Student: The target is an anti-sigma factor antagonist from Streptomyces: MPPPQLNVYRHDRDTRALITLAGEIDLATAPQVSKALAECLPDGIRSIDVDLTAVTFCGASGLNAFLTAFRLVTDAGMTLRLHYPSQTMARVIEITGTGFLLHPVLTGRARSHRVPVAVGGAL

The starting antibody Fv, numbered sequentially along each chain, is: VH: QVQLVQSGAEVKKPGASVKVSCKASGYTLTNANIEWVRQAPRQGLEWMGEIRLLINTTRLNQKFKDRVTMTRDTSTSTVYMELSSLRSEDTAVYYCARSEGFTGPDYWGQGTLVTVSS VL: DIVMTQTPLSLSVTPGQPASISCRSSQSLLYSDGETLLYWYLHKPGQPPQLLIYEASNRESGVPDRFSGSGSGTDFTLKISRVEAEDVGVYYCMQSYQQPHTFGGGTKVEIK

Predicted starting complex, target first:
């Protein structure tokens, strides 16, 4: 029985990077995710979109890799957004209050007077 | 240069199925999404769904999800859209179009007229 | 679903005169990178739709500079500074902010 694997694909358009992940994100594979996201910084990328459609499992090391990457890229003035998480992953994001991974707050955007409970604001 | 060439016009009876092909050239088929959009007579454009070629997965407009299948054949650089249980209101021109990531399509096929009549 | 409302439904324009087409979305189309996921297409008779403007204001390669797009948030405009005979067709706005992707109802442009 082969070990769990993760395929990481990158496709750039202008200053946007699309990172497509396929497989399982666990302790053994999370470093691949961290590496791919970090490599966008020196390449002149301003926004990173991560497609999770083909991710079949994401454990705590996976979530931590995304959180660490989010802090890193936000500190550099870039954006990071996750798309199409599994139902299980979306629930974990909701419970942990990390909704900004799915709905990042845009700099300078006017916000509702009633700030959402999640870490991100309205667009 | 990206080119999308679709199969020819079809005439079908209600209840049948139709399978429209979209052959791509000028790029690696696995790098893009193929979206399907239709236009019924005297109506606007309606998005049917997409196939993400890299991961071979589809996302469909819920209006069609039980009747539409999208597949790919990487050996011929061709994608297919099959619409089943045809009804007269499915009479339309069906377009395939290429997009990248989460953006709108930039290249469109020439369209395939499907006529559903008794 | 995001509703896209286009006005006017049709335009009859003297050649060389400007034209302006409006598109309104039922919610903001502003994406996380600051770009607006709004696209303009021209559908000429007998041809496939042609991309004119991507991300609200960027002209696609090969599109004449008489075409320009503007707007953000929910209100968008396509302008043609001098309408020519080859500009005849139906213009559509489209959003790719969320699925299903949706189009405006179209604006037919004719030469009078």
């Amino acid at each position: 029985m082969p070990p769990p694997q993760l395929n990481v694909y990158r496709h750039d358009r202008d200053t946007r990077a699309l990172i497509t992940l396929a497989g399982e994100i666990d302790l053994a594979t999370a470093p691949q995710v961290s590496k791919a996201l970090a490599e966008c910084l020196p390449d002149g990328i301003r926004s990173i979109d991560v497609d999770l459609t083909a991710v079949t499992f994401c454990g705590a090391s996976g979530l931590n890799a995304f959180l660490t990457a989010f802090r890193l890229v936000t500190d550099a003035g870039m954006t990071l957004r996750l798309h199409y998480p599994s139902q299980t992953m979306a629930r974990v994001i909701e419970i942990t209050g990390t909704g900004f991974l799915l709905h990042p707050v845009l700099t300078g955007r006017a916000r509702s007077h009633r700030v959402p409970v999640a870490v991100g604001g309205a667009l | 240069q990206v080119q999308l060439v679709q199969s020819g016009a079809e005439v079908k009876k209600p209840g049948a199925s139709v399978k429209v092909s979209c052959k791509a050239s000028g790029y690696t088929l696995t790098n893009a999404n193929i979206e399907w959009v239709r236009q019924a007579p005297r109506q606007g454009l309606e998005w049917m769904g997409e196939i993400r070629l890299l991961i071979n997965t589809t996302r469909l407009n819920q209006k069609f999800k039980d009747r539409v299948t999208m597949t790919r054949d990487t050996s011929t650089s061709t994608v297919y859209m099959e619409l089943s249980s045809l009804r007269s209101e499915d009479t339309a021109v069906y377009y395939c179009a290429r997009s990248e990531g989460f953006t709108g399509p930039d290249y469109w096929g020439q369209g395939t007229l499907v006529t559903v009549s008794s | 679903d995001i509703v896209m409302t286009q006005t006017p439904l049709s335009l009859s324009v003297t050649p060389g005169q400007p034209a302006s087409i409006s598109c309104r979305s039922s919610q903001s189309l502003l994406y996380s990178d600051g770009e607006t996921l709004l696209y303009w297409y021209l559908h000429k008779p007998g041809q496939p739709p042609q991309l004119l403007i991507y991300e609200a204001s960027n002209r696609e390669s090969g599109v004449p500079d008489r075409f320009s797009g503007s707007g953000s948030g929910t209100d968008f405009t396509l302008k043609i500074s001098r309408v020519e005979a080859e500009d005849v067709g139906v213009y559509y706005c489209m959003q790719s902010y969320q699925q299903p992707h949706t189009f405006g109802g179209g604006t037919k442009v004719e030469i009078k």

Tutor: All structures and binding changes here are computed predictions, not measurements.

Student: If we edit heavy Gly101 to Leu, should we expect improvement?

Tutor: No, expect a large decline. This CDR-H3 glycine only grazes target Leu18, and leucine leaves no reliable pose. There may be no room for a side chain.

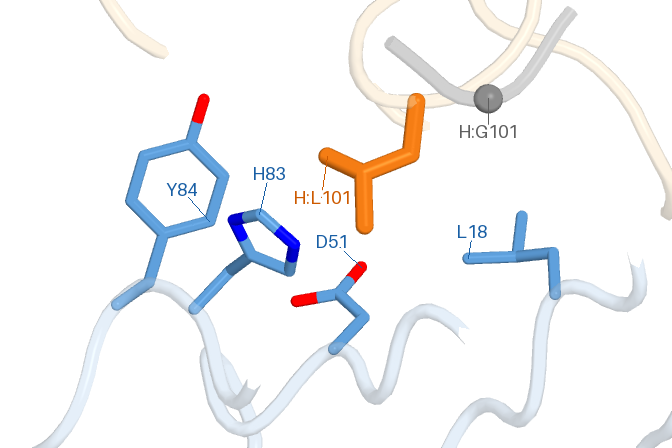
Heavy Gly101 to Leu (old gray, new orange), with target Leu18, Asp51, His83 and Tyr84 in blue. Each close-up shows one of several predicted models, with close polar atoms joined by dashes; the text goes by what most predictions agree on, which may be fewer bonds.

Student: Does heavy Phe102 to Ile favour binding or disfavour it?

Tutor: It strongly disfavours predicted binding. The CDR-H3 ring rests against target Leu18, Asp49, Asp51, His83 and Tyr84. With isoleucine the pose is uncertain, perhaps because a branched chain cannot cover that patch.

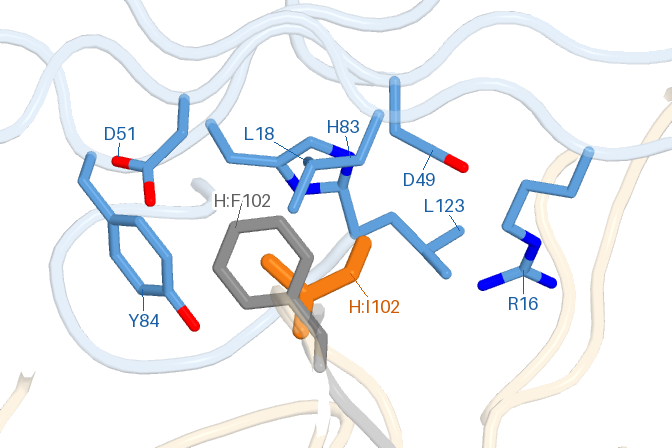
Heavy Phe102 to Ile, with target Leu18, His83 and Tyr84.

Student: Is binding better after heavy Leu54 to Ile?

Tutor: Better, the prediction says, and this becomes the baseline. Both CDR-H2 side chains meet Tyr9 and Thr20 on the target's strands, so the contacts alone don't explain the gain.

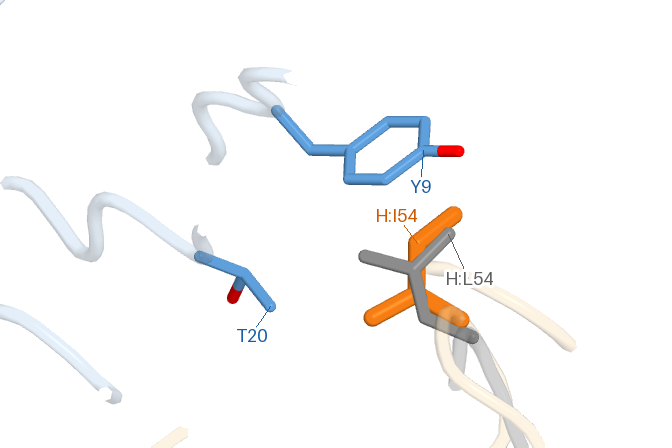
Heavy Leu54 to Ile, with target Tyr9 and Thr20.

Student: Suppose the baseline acquires light Glu35 to Arg. Which way does binding move?

Tutor: Probably nowhere; the prediction stays flat, so glutamate remains. In CDR-L1 it skims target Arg16 and Arg111. Arginine, in a shifted pose, forms a salt bridge with target Asp49 but lies against positive Arg16. Attraction and repulsion may cancel.

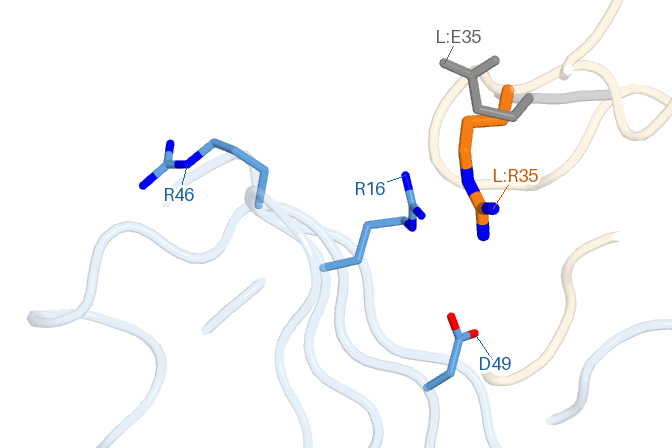
Light Glu35 to Arg, with target Arg16, Arg46 and Asp49.

Student: Should we expect heavy Glu100 to Asp to help?

Tutor: No, expect a decline. This CDR-H3 residue keeps its salt bridge to target Arg13 but stops packing against it. The pose shifts, and heavy Phe102 loses target Asp51 and Tyr84. Glutamate's extra reach seems to matter.

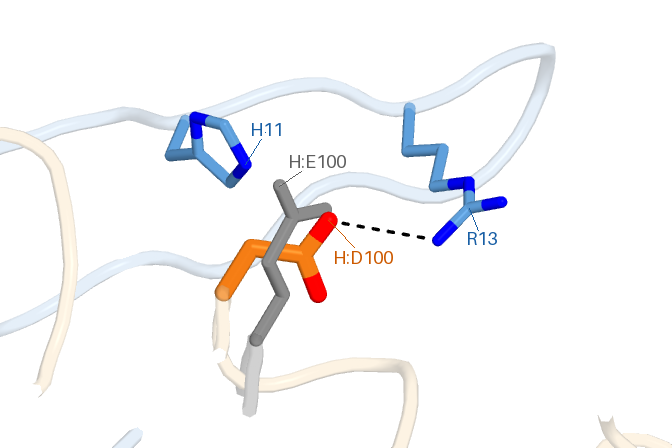
Heavy Glu100 to Asp, with target His11 and Arg13.

Student: Is heavy Thr103 to Asp favourable or unfavourable?

Tutor: Favourable, as modelled, and it joins the baseline. The CDR-H3 threonine hardly reaches target Arg13 and Arg16, whereas aspartate forms salt bridges with both, suggesting this positive patch wants an acid. Heavy Arg59 also picks up target Thr53.

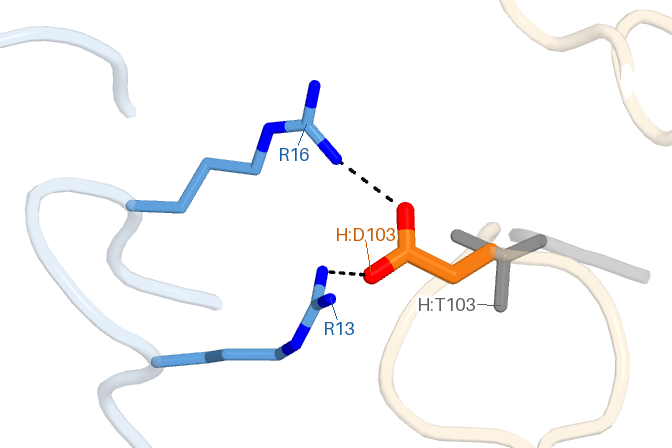
Heavy Thr103 to Asp, with target Arg13 and Arg16.

Student: Is binding better after light Tyr31 to Asp, or not?

Tutor: It's predicted to be far worse. The CDR-L1 tyrosine hydrogen-bonds to target Asp49 and His83 and lies against Arg81 and His83. Aspartate merely brushes target His103 and Pro104 as the binder moves. It probably lacks the ring's reach, and target Asp49 may repel it.

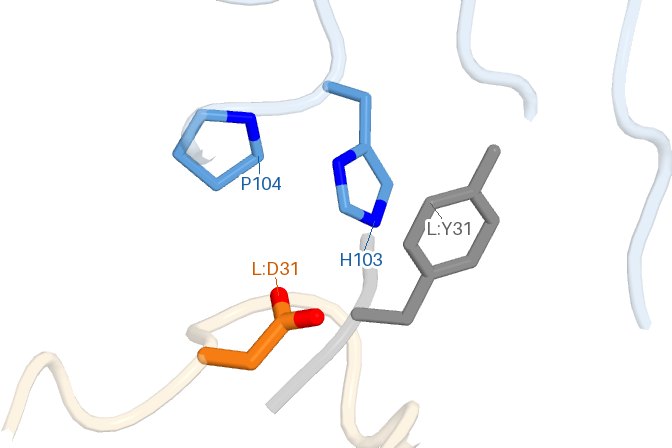
Light Tyr31 to Asp, the old binder overlaid on the new pose, with target His103 and Pro104.

Student: If this newer baseline acquires heavy Gly101 to Leu, where does binding go?

Tutor: Sharply downward, in the prediction. Again, glancing contact with target Leu18 gives way to an uncertain pose. The retained edits apparently do nothing to accommodate leucine.

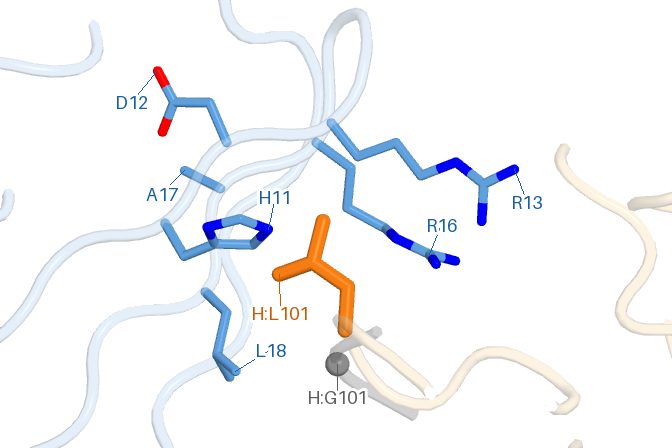
Heavy Gly101 to Leu, with target His11, Arg13, Arg16 and Leu18.

Student: If we introduce light Asp33 to Gly, should the binder improve?

Tutor: No, expect it to weaken. CDR-L1 loses a salt bridge to target Arg16, and glycine scarcely meets target Thr79 and Arg81. In the altered pose, light Glu35 bonds with target Ser47 and Arg81, apparently without making up the loss.

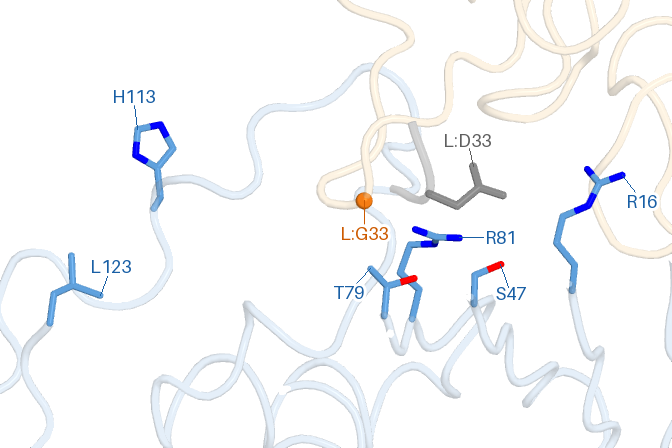
Light Asp33 to Gly, with target Arg16, Ser47, Thr79 and Arg81.

Student: Does heavy Phe102 to Tyr help binding or hinder it?

Tutor: It's predicted to hinder it greatly. The ring keeps most of its neighbours and trades packing against target Asp51 for a hydrogen bond. Meanwhile heavy Asn31, Arg52 and Arg59 lose packing against target His11, Asp51 and Thr53, respectively. The hydroxyl may disturb a snug fit.

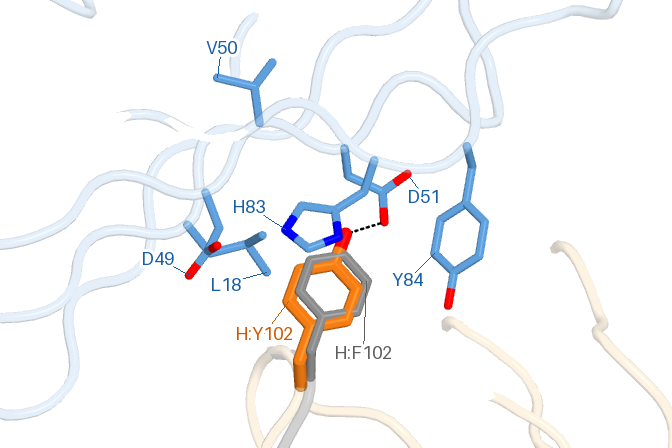
Heavy Phe102 to Tyr, with target Leu18, Asp51 and Tyr84.

Student: Is binding better after light Glu35 to Arg on the present baseline?

Tutor: Better, yes, by prediction, and the edit is kept. Glutamate only skims target Arg16; arginine lies against it despite their like charges. The pose shifts, and light Gln98 gains contact with target Val105. Only heavy Asp103 is new since the earlier trial of this edit, and its charge may make the neighbouring arginines tolerable.

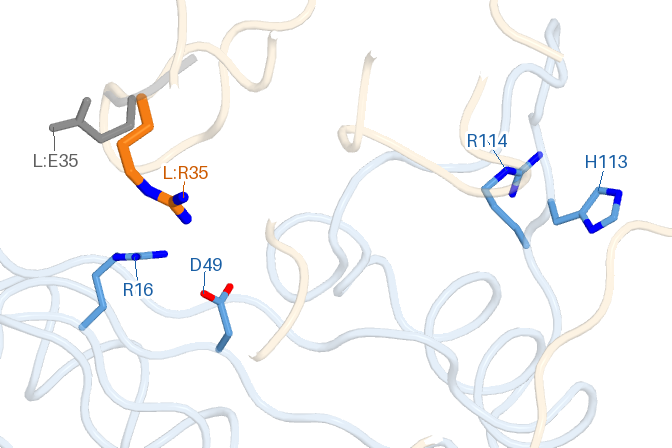
Light Glu35 to Arg, with target Arg16 and Asp49.

Student: Imagine heavy Phe102 to Ala. Which direction does binding take?

Tutor: Steeply downward is the expectation. No dependable pose emerges, presumably because a methyl group cannot fill the ring's place among target Leu18, His83 and Tyr84.

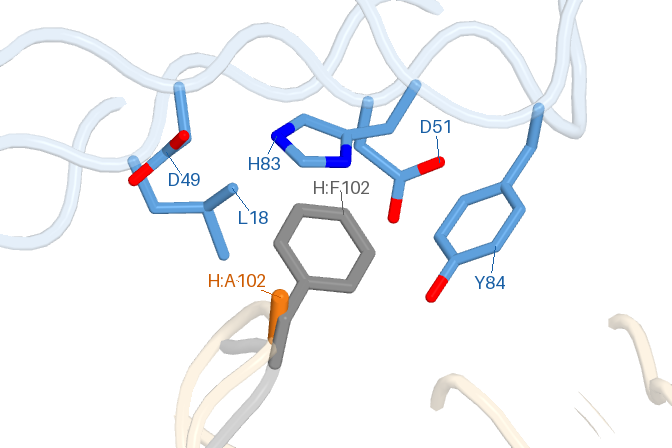
Heavy Phe102 to Ala, with target Leu18, His83 and Tyr84.

Student: Should we expect improvement from heavy Arg59 to Gly?

Tutor: No, expect a large drop. The CDR-H2 arginine leans on target loop residues Thr53 and Tyr84, while glycine holds no lasting contact. With no salt bridge involved, lost packing is the likely cause.

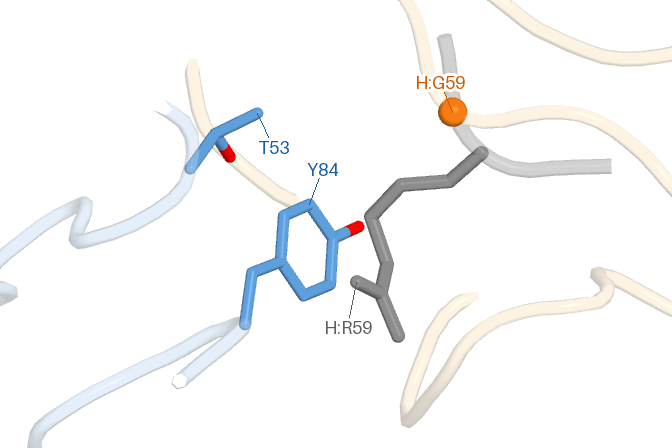
Heavy Arg59 to Gly, with target Thr53 and Tyr84.

Student: Does heavy Arg52 to Tyr favour binding or disfavour it?

Tutor: It heavily disfavours modelled binding. This CDR-H2 arginine sits against target Asp51 in a salt bridge. Neutral tyrosine cannot replace that pairing, which may explain why the pose becomes uncertain.

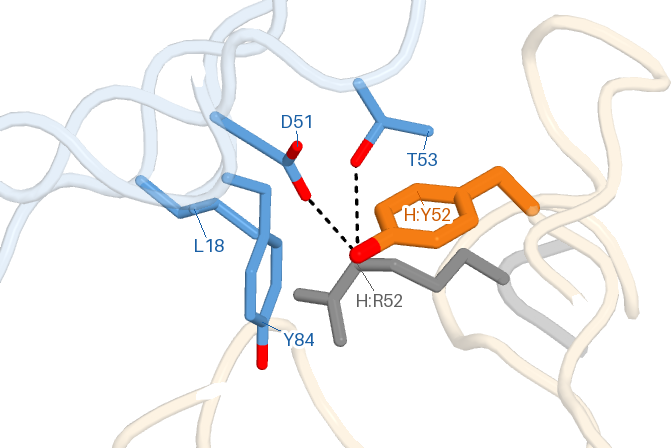
Heavy Arg52 to Tyr, with target Asp51, Thr53 and Tyr84.

Student: Is binding better after light Arg35 to Val?

Tutor: No, it's predicted to be worse. Valine, probably too short, loses target Arg16 and finds no stable partner. The binder shifts, and light Asp33 and Tyr97 lose their hydrogen bonds to target Ser47 and His103, respectively.

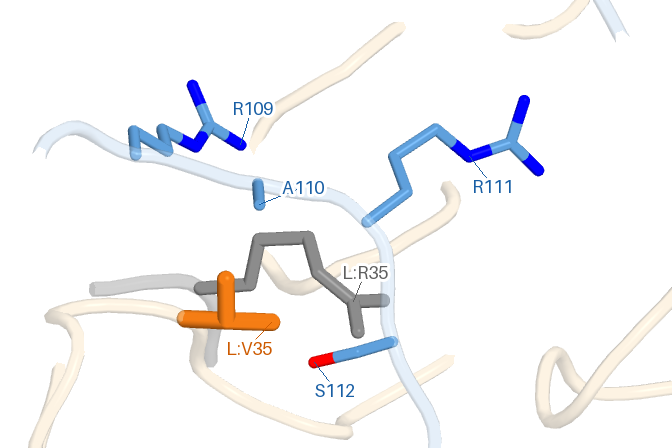
Light Arg35 to Val, the old binder overlaid on the new pose, with target Arg109 to Ser112.

Student: If the baseline acquires light Ser32 to Gln, which way does binding move?

Tutor: Probably nowhere; the prediction is about level, so serine stays. Both CDR-L1 residues touch target Arg81. Glutamine adds a hydrogen bond to it, which may only repay the cost of displacing water.

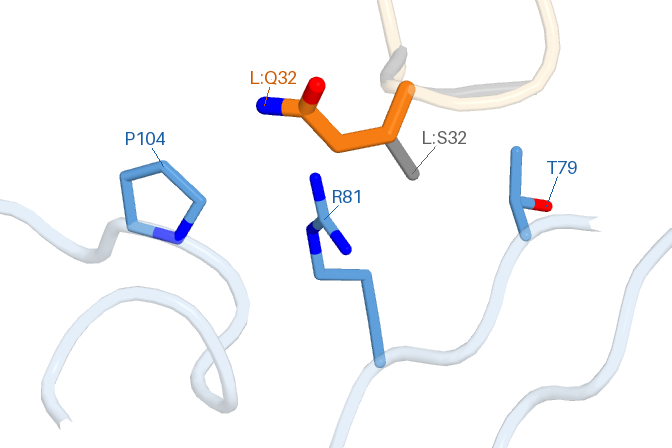
Light Ser32 to Gln, with target Thr79, Arg81 and Pro104.

Student: Which design ranks best overall?

Tutor: The one carrying heavy Leu54 to Ile, heavy Thr103 to Asp and light Glu35 to Arg. It has a confidently modelled interface and is predicted to bind far better than the start: VH: QVQLVQSGAEVKKPGASVKVSCKASGYTLTNANIEWVRQAPRQGLEWMGEIRLIINTTRLNQKFKDRVTMTRDTSTSTVYMELSSLRSEDTAVYYCARSEGFDGPDYWGQGTLVTVSS VL: DIVMTQTPLSLSVTPGQPASISCRSSQSLLYSDGRTLLYWYLHKPGQPPQLLIYEASNRESGVPDRFSGSGSGTDFTLKISRVEAEDVGVYYCMQSYQQPHTFGGGTKVEIK

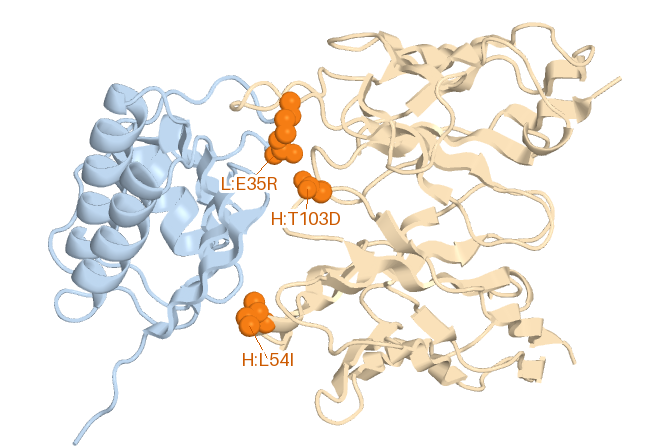
The final complex, target pale blue and binder pale orange, with side chains that differ from the start as orange spheres.

Student: So what does this target want from a binder?

Tutor: In CDR-H3, the predictions favour heavy Phe102 against target Leu18, His83 and Tyr84, with tiny heavy Gly101 beside it. They favour acids facing the target's arginines: the longer heavy Glu100 for Arg13, and heavy Asp103 for Arg13 and Arg16. In CDR-H2, they favour heavy Arg52 paired with target Asp51, hydrophobic heavy Ile54 against target Tyr9 and Thr20, and long heavy Arg59 across target Thr53 and Tyr84.

On the light chain, they favour aromatic, hydrogen-bonding Tyr31, acidic Asp33 and, once heavy Asp103 is present, Arg35. They argue against bulk at heavy 101, replacing heavy Phe102 even with tyrosine, and shortening or neutralising the charged side chains that reach the target.